Mutations in an antibody Fv against a Sulfurimonas Hpt domain-containing protein

A phenylalanine, set in a loop between two aspartates, was the landmark of the site on this Hpt domain-containing protein from Sulfurimonas. The binder was an antibody Fv, with residues numbered sequentially along each chain. All structures and effects described here were computed, and no binding was measured.

Target sequence: MNYLINLKDIADELDFDVEDVEMIMDSFMEESKSNLKQLKIAVESNDIEQITQSSHAIKGSASNILLNDITSAAKEIEDNTREGNSIDYMGKYIKLEKLLQGLIDEE

Starting Fv: VH: EVQLQQSGPELVKPGASVKMSCKASGYIYKYATMNWVKQSHGKSLEWIGRIRLFDGKTFYNQKFKGKATLTVDKSSRTAHMELRSLTSADSALYFCVRREGISGSLEDYWGQGTTVTVSS VL: DILLTQSPAILSVSPGERVSFSCRASQSISKYLHWYQQRTNGSPRLVIKYASTLASGIPSRFSGSGSGTDFTLSINSVESEDIADYYCQQSDDRPRTFGGGTKLEIK

Folding the sequences together gives this model.
């Protein structure tokens, strides 16, 4: 995949080769596609437990590779479900989806 | 909080080998690495190499290839460095250093150092 | 190997004075320059990362600047606890290298 973010910054922080980071990013994108699909379904069906679980999974994997904006967006969804708050989860899902789509050049 | 505990001082003869340890307490970040740094008395710090804790993959400063060997034991949360064919030039303070991200803020954690003294 | 030249070897200042440490790289290292503090009998501690970002737990009197080949660490009002050796370290290319250090003394 062609990533739009600076993989060298992540590689330097993790003390990895850029090639290793690219492999980890590829795996993260595949995992996140699956978790986003589950999150969308959960939001559409108002399944709060599944919203929590899906957002927690995205938060965890994004934080491991220092994707801070994605981590924060996923954390916001997770925290609100755990606190029982009634918010626009579909809007938060769309924001998270856009952040994930923004990592790659789909040309 | 991560703390790194290094093994105690070593007094060894020329030609011998020494294996020192660095044990982490607390949470181990999935992609954490252990770096090793040599500090000679009155001299600048030298990076020896690093080992990735999750898969054991190493990278060495060419200057230390053949001298240093890095390993990790994930079950005991302990990294090791072996120095072989010791000479007086190897007498130094050796640090382990762990880098990890916590809540999007990457931090260095340094051990207290292991002193190696090579004397005849 | 990328050579880092620190100057001066010793800085002697009075408490409350501003002090600056210089680090020069033998080739451009972009922002991949970090500063460490080492007190007598202590382990190094990260002070500034990526040329200008203050490390966690470091007082705001510390700051860093520079890019490319010339980098500066500054303490805007020196305190007695700042007595230490200061090292720059680059992570742009392997092997990672350190400067020779600058000793900070209080008059």
């Amino acid at each position: 995949m062609n990533y739009l973010i600076n993989l060298k910054d992540i590689a330097d922080e993790l003390d990895f080769d850029v090639e290793d980071v690219e492999m980890i990013m590829d795996s993260f994108m595949e995992e996140s596609k699956s978790n986003l699909k589950q999150l969308k379904i959960a939001v559409e069906s108002n399944d709060i437990e599944q919203i929590t679980q899906s957002s927690h999974a995205i938060k965890g994997s994004a934080s491991n590779i220092l994707l801070n904006d994605i981590t924060s967006a996923a954390k916001e969804i997770e925290d609100n479900t755990r606190e029982g708050n009634s918010i626009d989860y579909m809007g938060k899902y769309i924001k998270l989806e856009k952040l994930l789509q923004g990592l790659i050049d789909e040309e | 909080e991560v703390q790194l505990q290094q093994s105690g001082p070593e007094l060894v003869k020329p030609g011998a080998s020494v294996k020192m340890s660095c044990k982490a307490s607390g949470y181990i970040y999935k992609y954490a690495t252990m770096n090793w740094v040599k500090q000679s008395h009155g001299k600048s710090l030298e990076w020896i190499g690093r080992i990735r804790l999750f898969d054991g993959k190493t990278f060495y400063n060419q200057k230390f290839k053949g001298k240093a060997t890095l390993t990790v034991d994930k079950s005991s949360r302990t990294a090791h460095m072996e120095l072989r064919s010791l000479t007086s030039a190897d007498s130094a303070l050796y640090f382990c250093v762990r880098r990890e991200g916590i809540s999007g803020s990457l931090e260095d954690y340094w051990g207290q150092g292991t002193t190696v003294t090579v004397s005849s | 190997d990328i050579l880092l030249t620190q100057s001066p070897a010793i800085l002697s200042v009075s408490p409350g004075e501003r002090v600056s440490f210089s680090c020069r790289a033998s080739q451009s290292i972009s922002k991949y320059l970090h500063w460490y503090q080492q007190r007598t009998n202590g382990s190094p501690r990260l002070v500034i990362k990526y040329a200008s970002t203050l490390a966690s737990g470091i007082p705001s009197r510390f700051s860093g600047s520079g890019s490319g080949t010339d980098f500066t660490l500054s303490i805007n009002s020196v305190e007695s606890e700042d007595i230490a050796d200061y090292y720059c370290q680059q992570s742009d290319d392997r092997p990672r290298t350190f400067g020779g250090g600058t000793k900070l003394e209080i008059k």

In the starting model, the heavy chain covered target Phe16 and nearby Leu14, Ile24, Asn64 and Ile65. The light chain faced the acidic helix bearing Asp9, Asp12 and Glu13, and both chains reached Asp15. Below, binder residues are marked heavy or light; unmarked residues belong to the target.

Trial 1. Heavy p.Ile102Leu changed a CDR-H3 residue that had no consistent target contact. Predicted recognition of the target was about equal to that of the running best, the starting design. The leucine only grazed Glu13, Leu66 and Asn68, probably too lightly to matter, and was not kept.

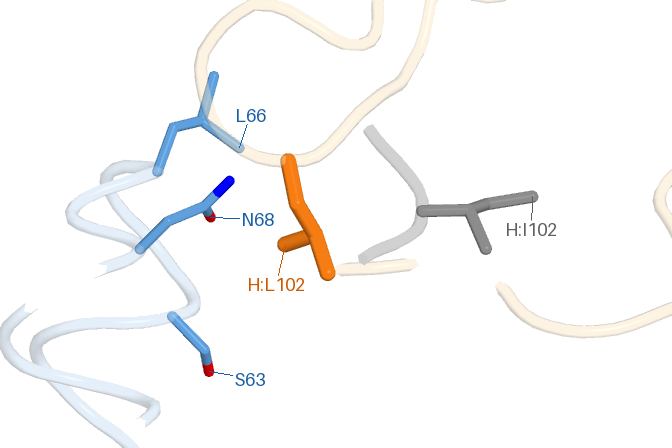
Heavy p.Ile102Leu near Ser63, Leu66 and Asn68, with the old side chain gray, the new one orange and target residues blue. Here and below, any dashes link polar atoms that lie close in one sampled model; the text counts only contacts that most of the models share.

Trial 2. Heavy p.Tyr29Asp, p.Lys57Ala and p.Gly104Ser were made together. Heavy Tyr29 had rested against Leu14 and Asn64 and hydrogen-bonded to the Asn64 backbone, heavy Lys57 had formed a salt bridge with Asp20, and heavy Gly104 had brushed Asn68. The predicted consequence for complex formation was a loss. The variant could not be placed reliably and was dropped. Removing the ring or the positive charge may have been responsible, but neither was tested alone.

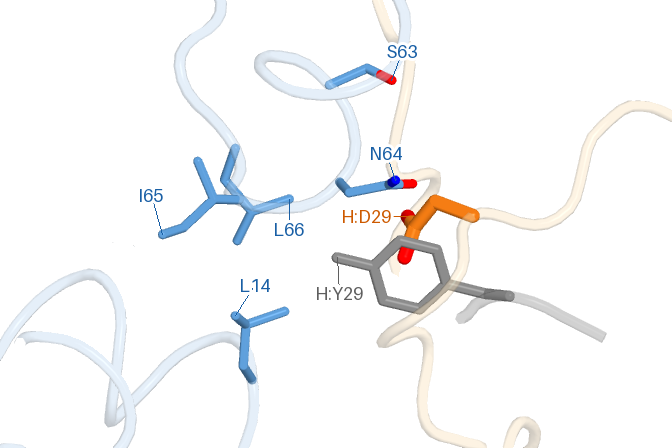
Heavy p.Tyr29Asp with Leu14, Ser63, Asn64, Ile65 and Leu66.

Trial 3. Heavy p.Tyr31Asn replaced a CDR-H1 ring that lay against Phe16, Ile24, Asn64 and Ile65. It reduced predicted binding and was set aside. No dependable pose emerged, but a short, polar asparagine presumably could not cover this largely hydrophobic patch.

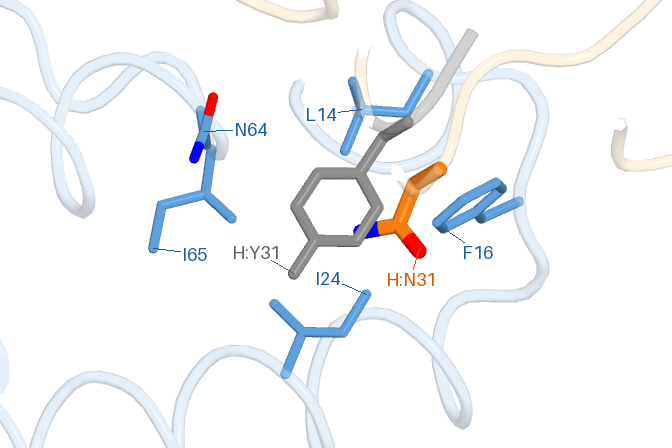
Heavy p.Tyr31Asn with Leu14, Phe16, Ile24, Asn64 and Ile65.

Trial 4. Light p.Tyr50Trp enlarged a CDR-L2 ring that had touched and hydrogen-bonded to both Asp12 and Glu13. Following this mutation, modelled binding was enhanced, and the variant became the running best. The tryptophan still bonded to Asp12 and now lay across Asp9 and Glu13. Its broader face may have made up for the lost hydrogen bonds to Glu13.

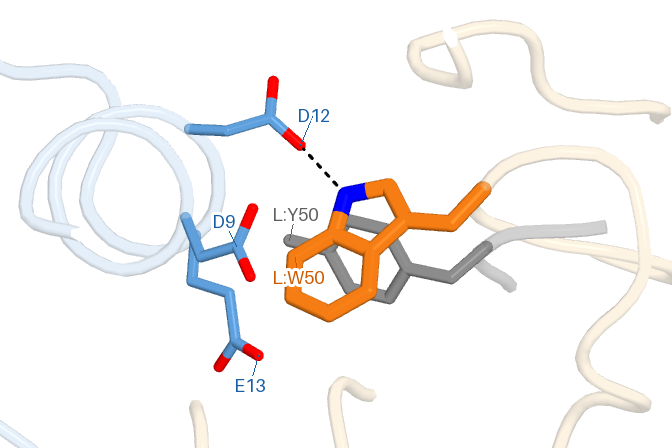
Light p.Tyr50Trp with Asp9, Asp12 and Glu13.

Trial 5. Light p.Ser91Met altered a CDR-L3 serine that had hydrogen-bonded to Asp12. The variant was predicted to be a much weaker binder than the running best and was discarded. Its pose was uncertain. Methionine cannot donate that hydrogen bond, and its length may have crowded the aspartate.

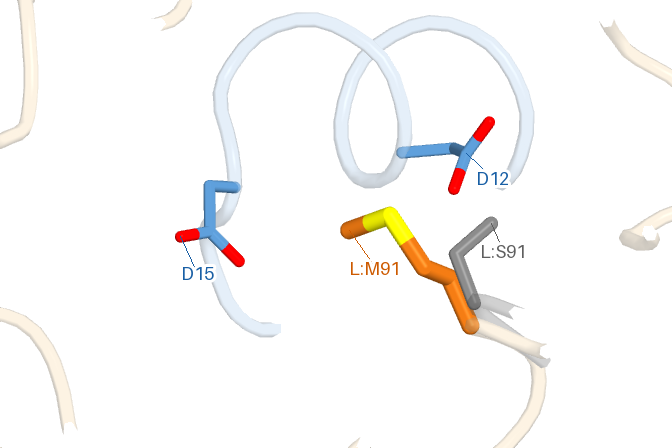
Light p.Ser91Met with Asp12 and Asp15.

Trial 6. Light p.Tyr32Glu replaced a CDR-L1 tyrosine that had leaned on Lys8 and Asp12 and hydrogen-bonded to Asp9. Predicted recognition was far poorer than in the running best, which stood. No trustworthy complex was obtained. The mutation probably both removed useful ring surface and set a repelling negative charge beside Asp9 and Asp12.

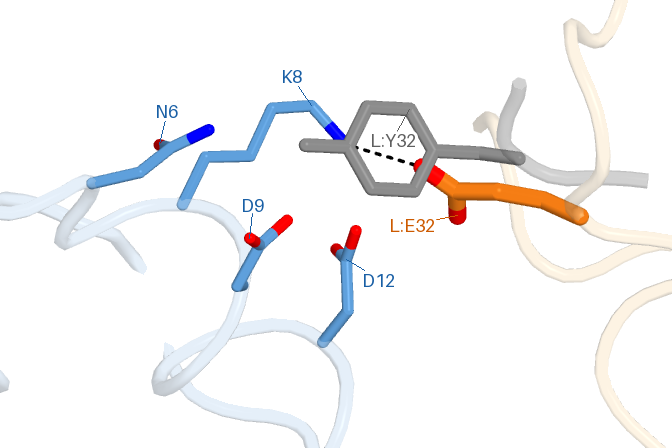
Light p.Tyr32Glu with Asn6, Lys8, Asp9 and Asp12.

Trial 7. Heavy p.Gly104Ser was tried alone, where the CDR-H3 glycine had just reached Asn68. It made essentially no difference to computed complex formation and was not retained. The serine found no lasting partner. This suggested that the loss in trial 2 came from the other mutations, although the background differed at light position 50.

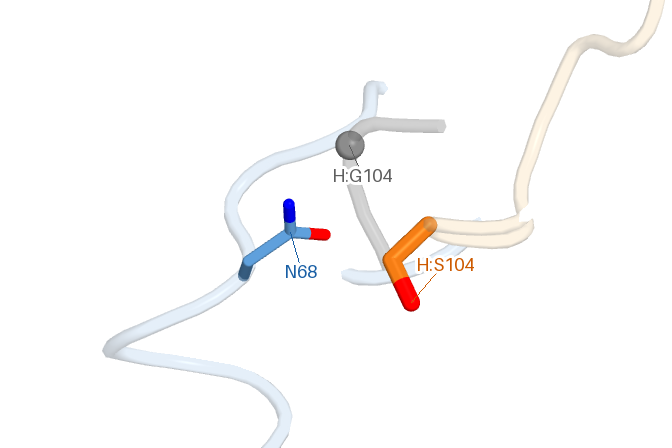
Heavy p.Gly104Ser near Asn68.

Trial 8. Light p.Lys31Asn removed a CDR-L1 lysine that had formed a salt bridge with Asp9. It sharply reduced predicted binding and was rejected. The model gave no reliable arrangement, but a shorter, neutral amide likely lacked the reach and charge to pair with Asp9.

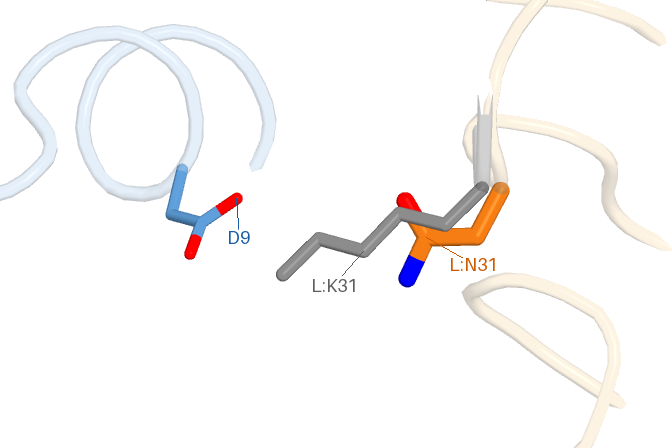
Light p.Lys31Asn with Asp9.

Trial 9. Heavy p.Gly101Asn added a side chain where CDR-H3 had only skimmed Leu66. Afterwards, modelled binding was enhanced, and this became the running best. The asparagine hydrogen-bonded to the side chain and backbone of Ser63, plausibly anchoring the loop to a polar spot beyond glycine's reach. At Asp15, heavy Arg50 gained a salt bridge while heavy Asn35 lost its hydrogen bond.

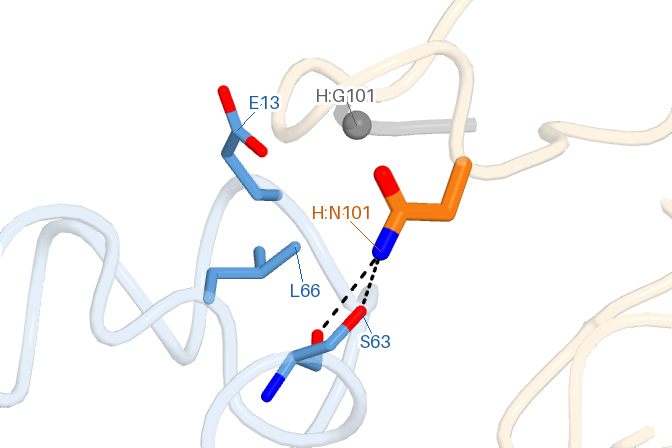
Heavy p.Gly101Asn with Glu13, Ser63 and Leu66.

Trial 10. Heavy p.Asn35Arg changed a CDR-H1 residue that by then made only faint contact with Asp15. The variant was predicted to be a stronger binder than the running best and replaced it. The arginine lay against Asp15 and formed a salt bridge with it, while heavy Arg50 lost its own. Light Arg96 gained bonds to Asp12, heavy Arg99 shifted from the Asp12 backbone to Glu13, and heavy Leu106 left Leu14. The gain probably reflected better charge pairing across this acidic stretch.

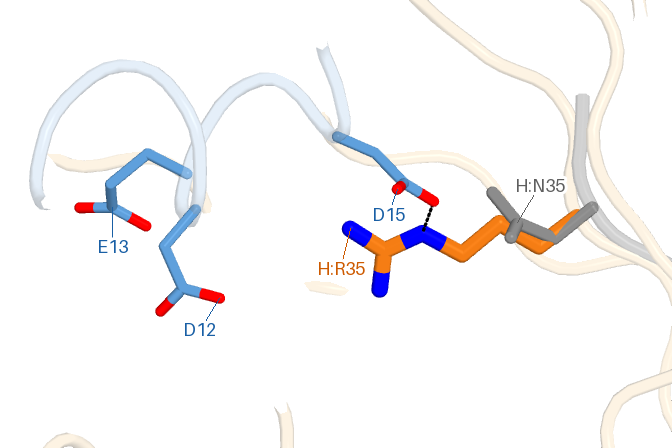
Heavy p.Asn35Arg with Asp12, Glu13 and Asp15.

Trial 11. Heavy p.Arg99Gly, heavy p.Leu106Ile and light p.Trp50Tyr were combined. In CDR-H3, heavy Arg99 had paired with Glu13 and heavy Leu106 had touched Glu13 and Leu66; light Trp50 had covered Asp9 and Glu13 and bonded to Asp12. Predicted recognition improved over the running best, and all three were carried forward. The glycine held no contact, while the isoleucine sat against Glu13, Leu14 and Leu66 and hydrogen-bonded to Glu13 through its own backbone. The restored tyrosine lay against Asp12 and Glu13, bonding to the former and to the backbone of the latter. Removing the arginine may have let the loop settle closer, but no single mutation could be credited, nor was tyrosine shown to beat tryptophan.

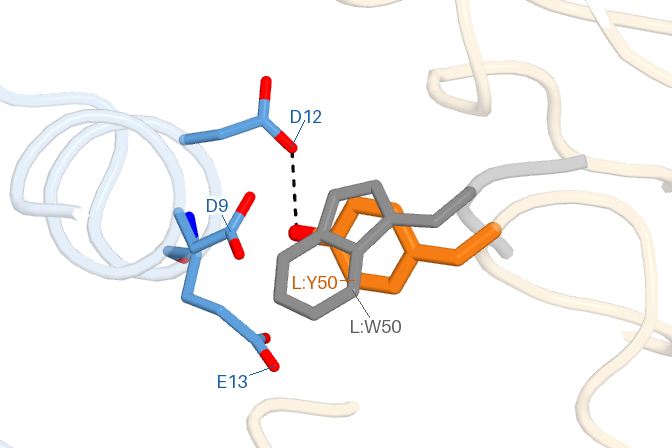
Light p.Trp50Tyr with Asp9, Asp12 and Glu13.

Trial 12. Light p.Ser91Thr added a methyl group to the serine bonded to Asp12. Predicted complex formation was about the same, so serine stayed. Threonine preserved the hydrogen bond. Taken with the methionine result, this suggested that a small hydroxyl-bearing residue suited the position.

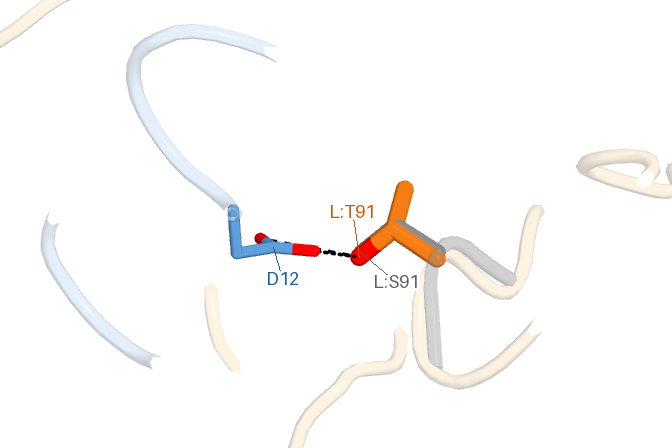
Light p.Ser91Thr with Asp12.

Trial 13. Heavy p.Arg35Gly, light p.Tyr32Met and light p.Tyr50Phe were made together. Heavy Arg35 had paired with Asp15, light Tyr32 had contacted Lys8, Asp9 and Asp12, and light Tyr50 had engaged Asp12 and Glu13. The combination greatly reduced predicted binding and was abandoned. No credible pose was found. Each mutation removed a charge or hydroxyl facing an aspartate, a likely explanation, though their shares could not be separated.

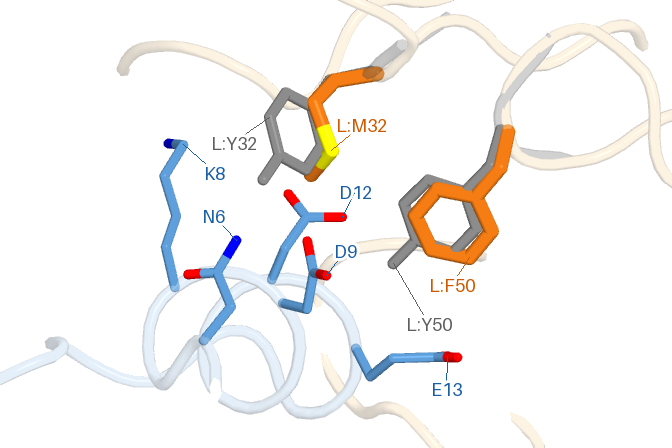
Light p.Tyr32Met and p.Tyr50Phe with Asn6, Lys8, Asp9, Asp12 and Glu13.

Trial 14. Heavy p.Asn101Gly took away the asparagine bonded to the Ser63 backbone. Following this reversion, modelled binding was reduced, and asparagine was kept. The glycine made no stable contact; light Lys49 also lost a salt bridge with Glu13, and light Arg96 lost some close contact with Asp15. In agreement with trial 9, the link to Ser63 appeared to help.

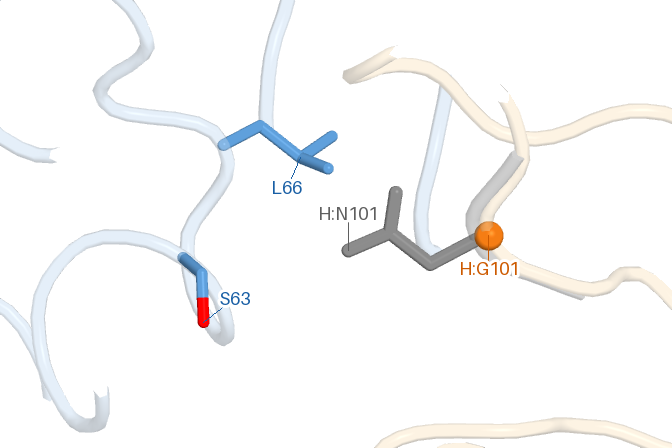
Heavy p.Asn101Gly with Ser63 and Leu66.

Trial 15. Heavy p.Ser105Thr altered a CDR-H3 residue in glancing contact with Glu13. The variant was about the same as the running best in predicted binding and was not adopted. Threonine remained equally peripheral, probably leaving its methyl group little to do.

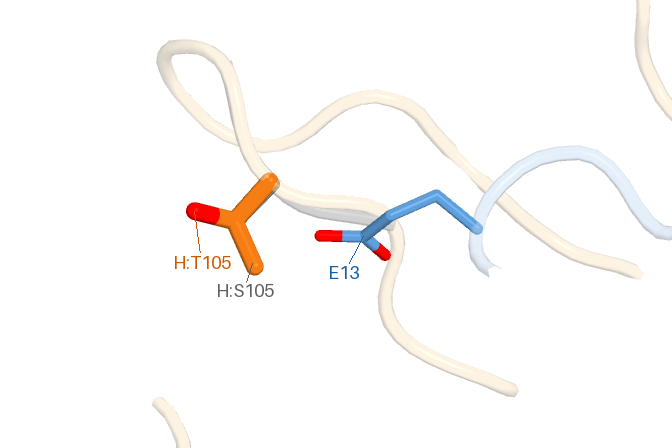
Heavy p.Ser105Thr near Glu13.

The best design overall came from trial 11. It carried heavy p.Asn35Arg, p.Arg99Gly, p.Gly101Asn and p.Leu106Ile with the original light chain. Its interface was modelled with confidence, and its predicted binding was far better than at the start.

Final Fv: VH: EVQLQQSGPELVKPGASVKMSCKASGYIYKYATMRWVKQSHGKSLEWIGRIRLFDGKTFYNQKFKGKATLTVDKSSRTAHMELRSLTSADSALYFCVRGENISGSIEDYWGQGTTVTVSS VL: DILLTQSPAILSVSPGERVSFSCRASQSISKYLHWYQQRTNGSPRLVIKYASTLASGIPSRFSGSGSGTDFTLSINSVESEDIADYYCQQSDDRPRTFGGGTKLEIK

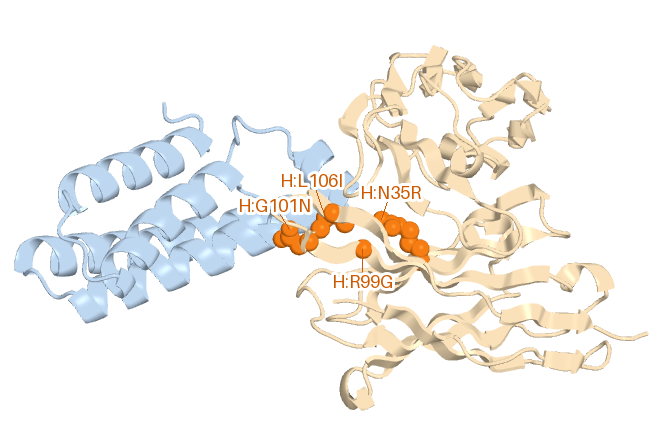
The final complex, with the target pale blue, the binder pale orange and side chains differing from the start as orange spheres.

Against this target, the predictions favored positive charges and hydrogen-bond donors along the acidic stretch: lysine at light 31 for Asp9, arginine at heavy 35 for Asp15, serine or threonine at light 91 for Asp12, tyrosine at light 32, and tyrosine or tryptophan at light 50. They also favored tyrosine at heavy 31 over the Phe16 patch and asparagine at heavy 101 for Ser63. Heavy Gly99 and Ile106 were supported only as part of a combination. Heavy Tyr29, Arg50, Arg52, Phe54 and Lys57 and light Asp92, Arg94 and Arg96 also carried the modelled interface but were never varied alone. Small changes at heavy 102, 104 and 105 offered little. The predictions argued against placing an acid beside Asp9 and Asp12, putting a long nonpolar side chain at light 91, shrinking the ring at heavy 31, or stripping the charges and hydroxyls that faced the target's aspartates.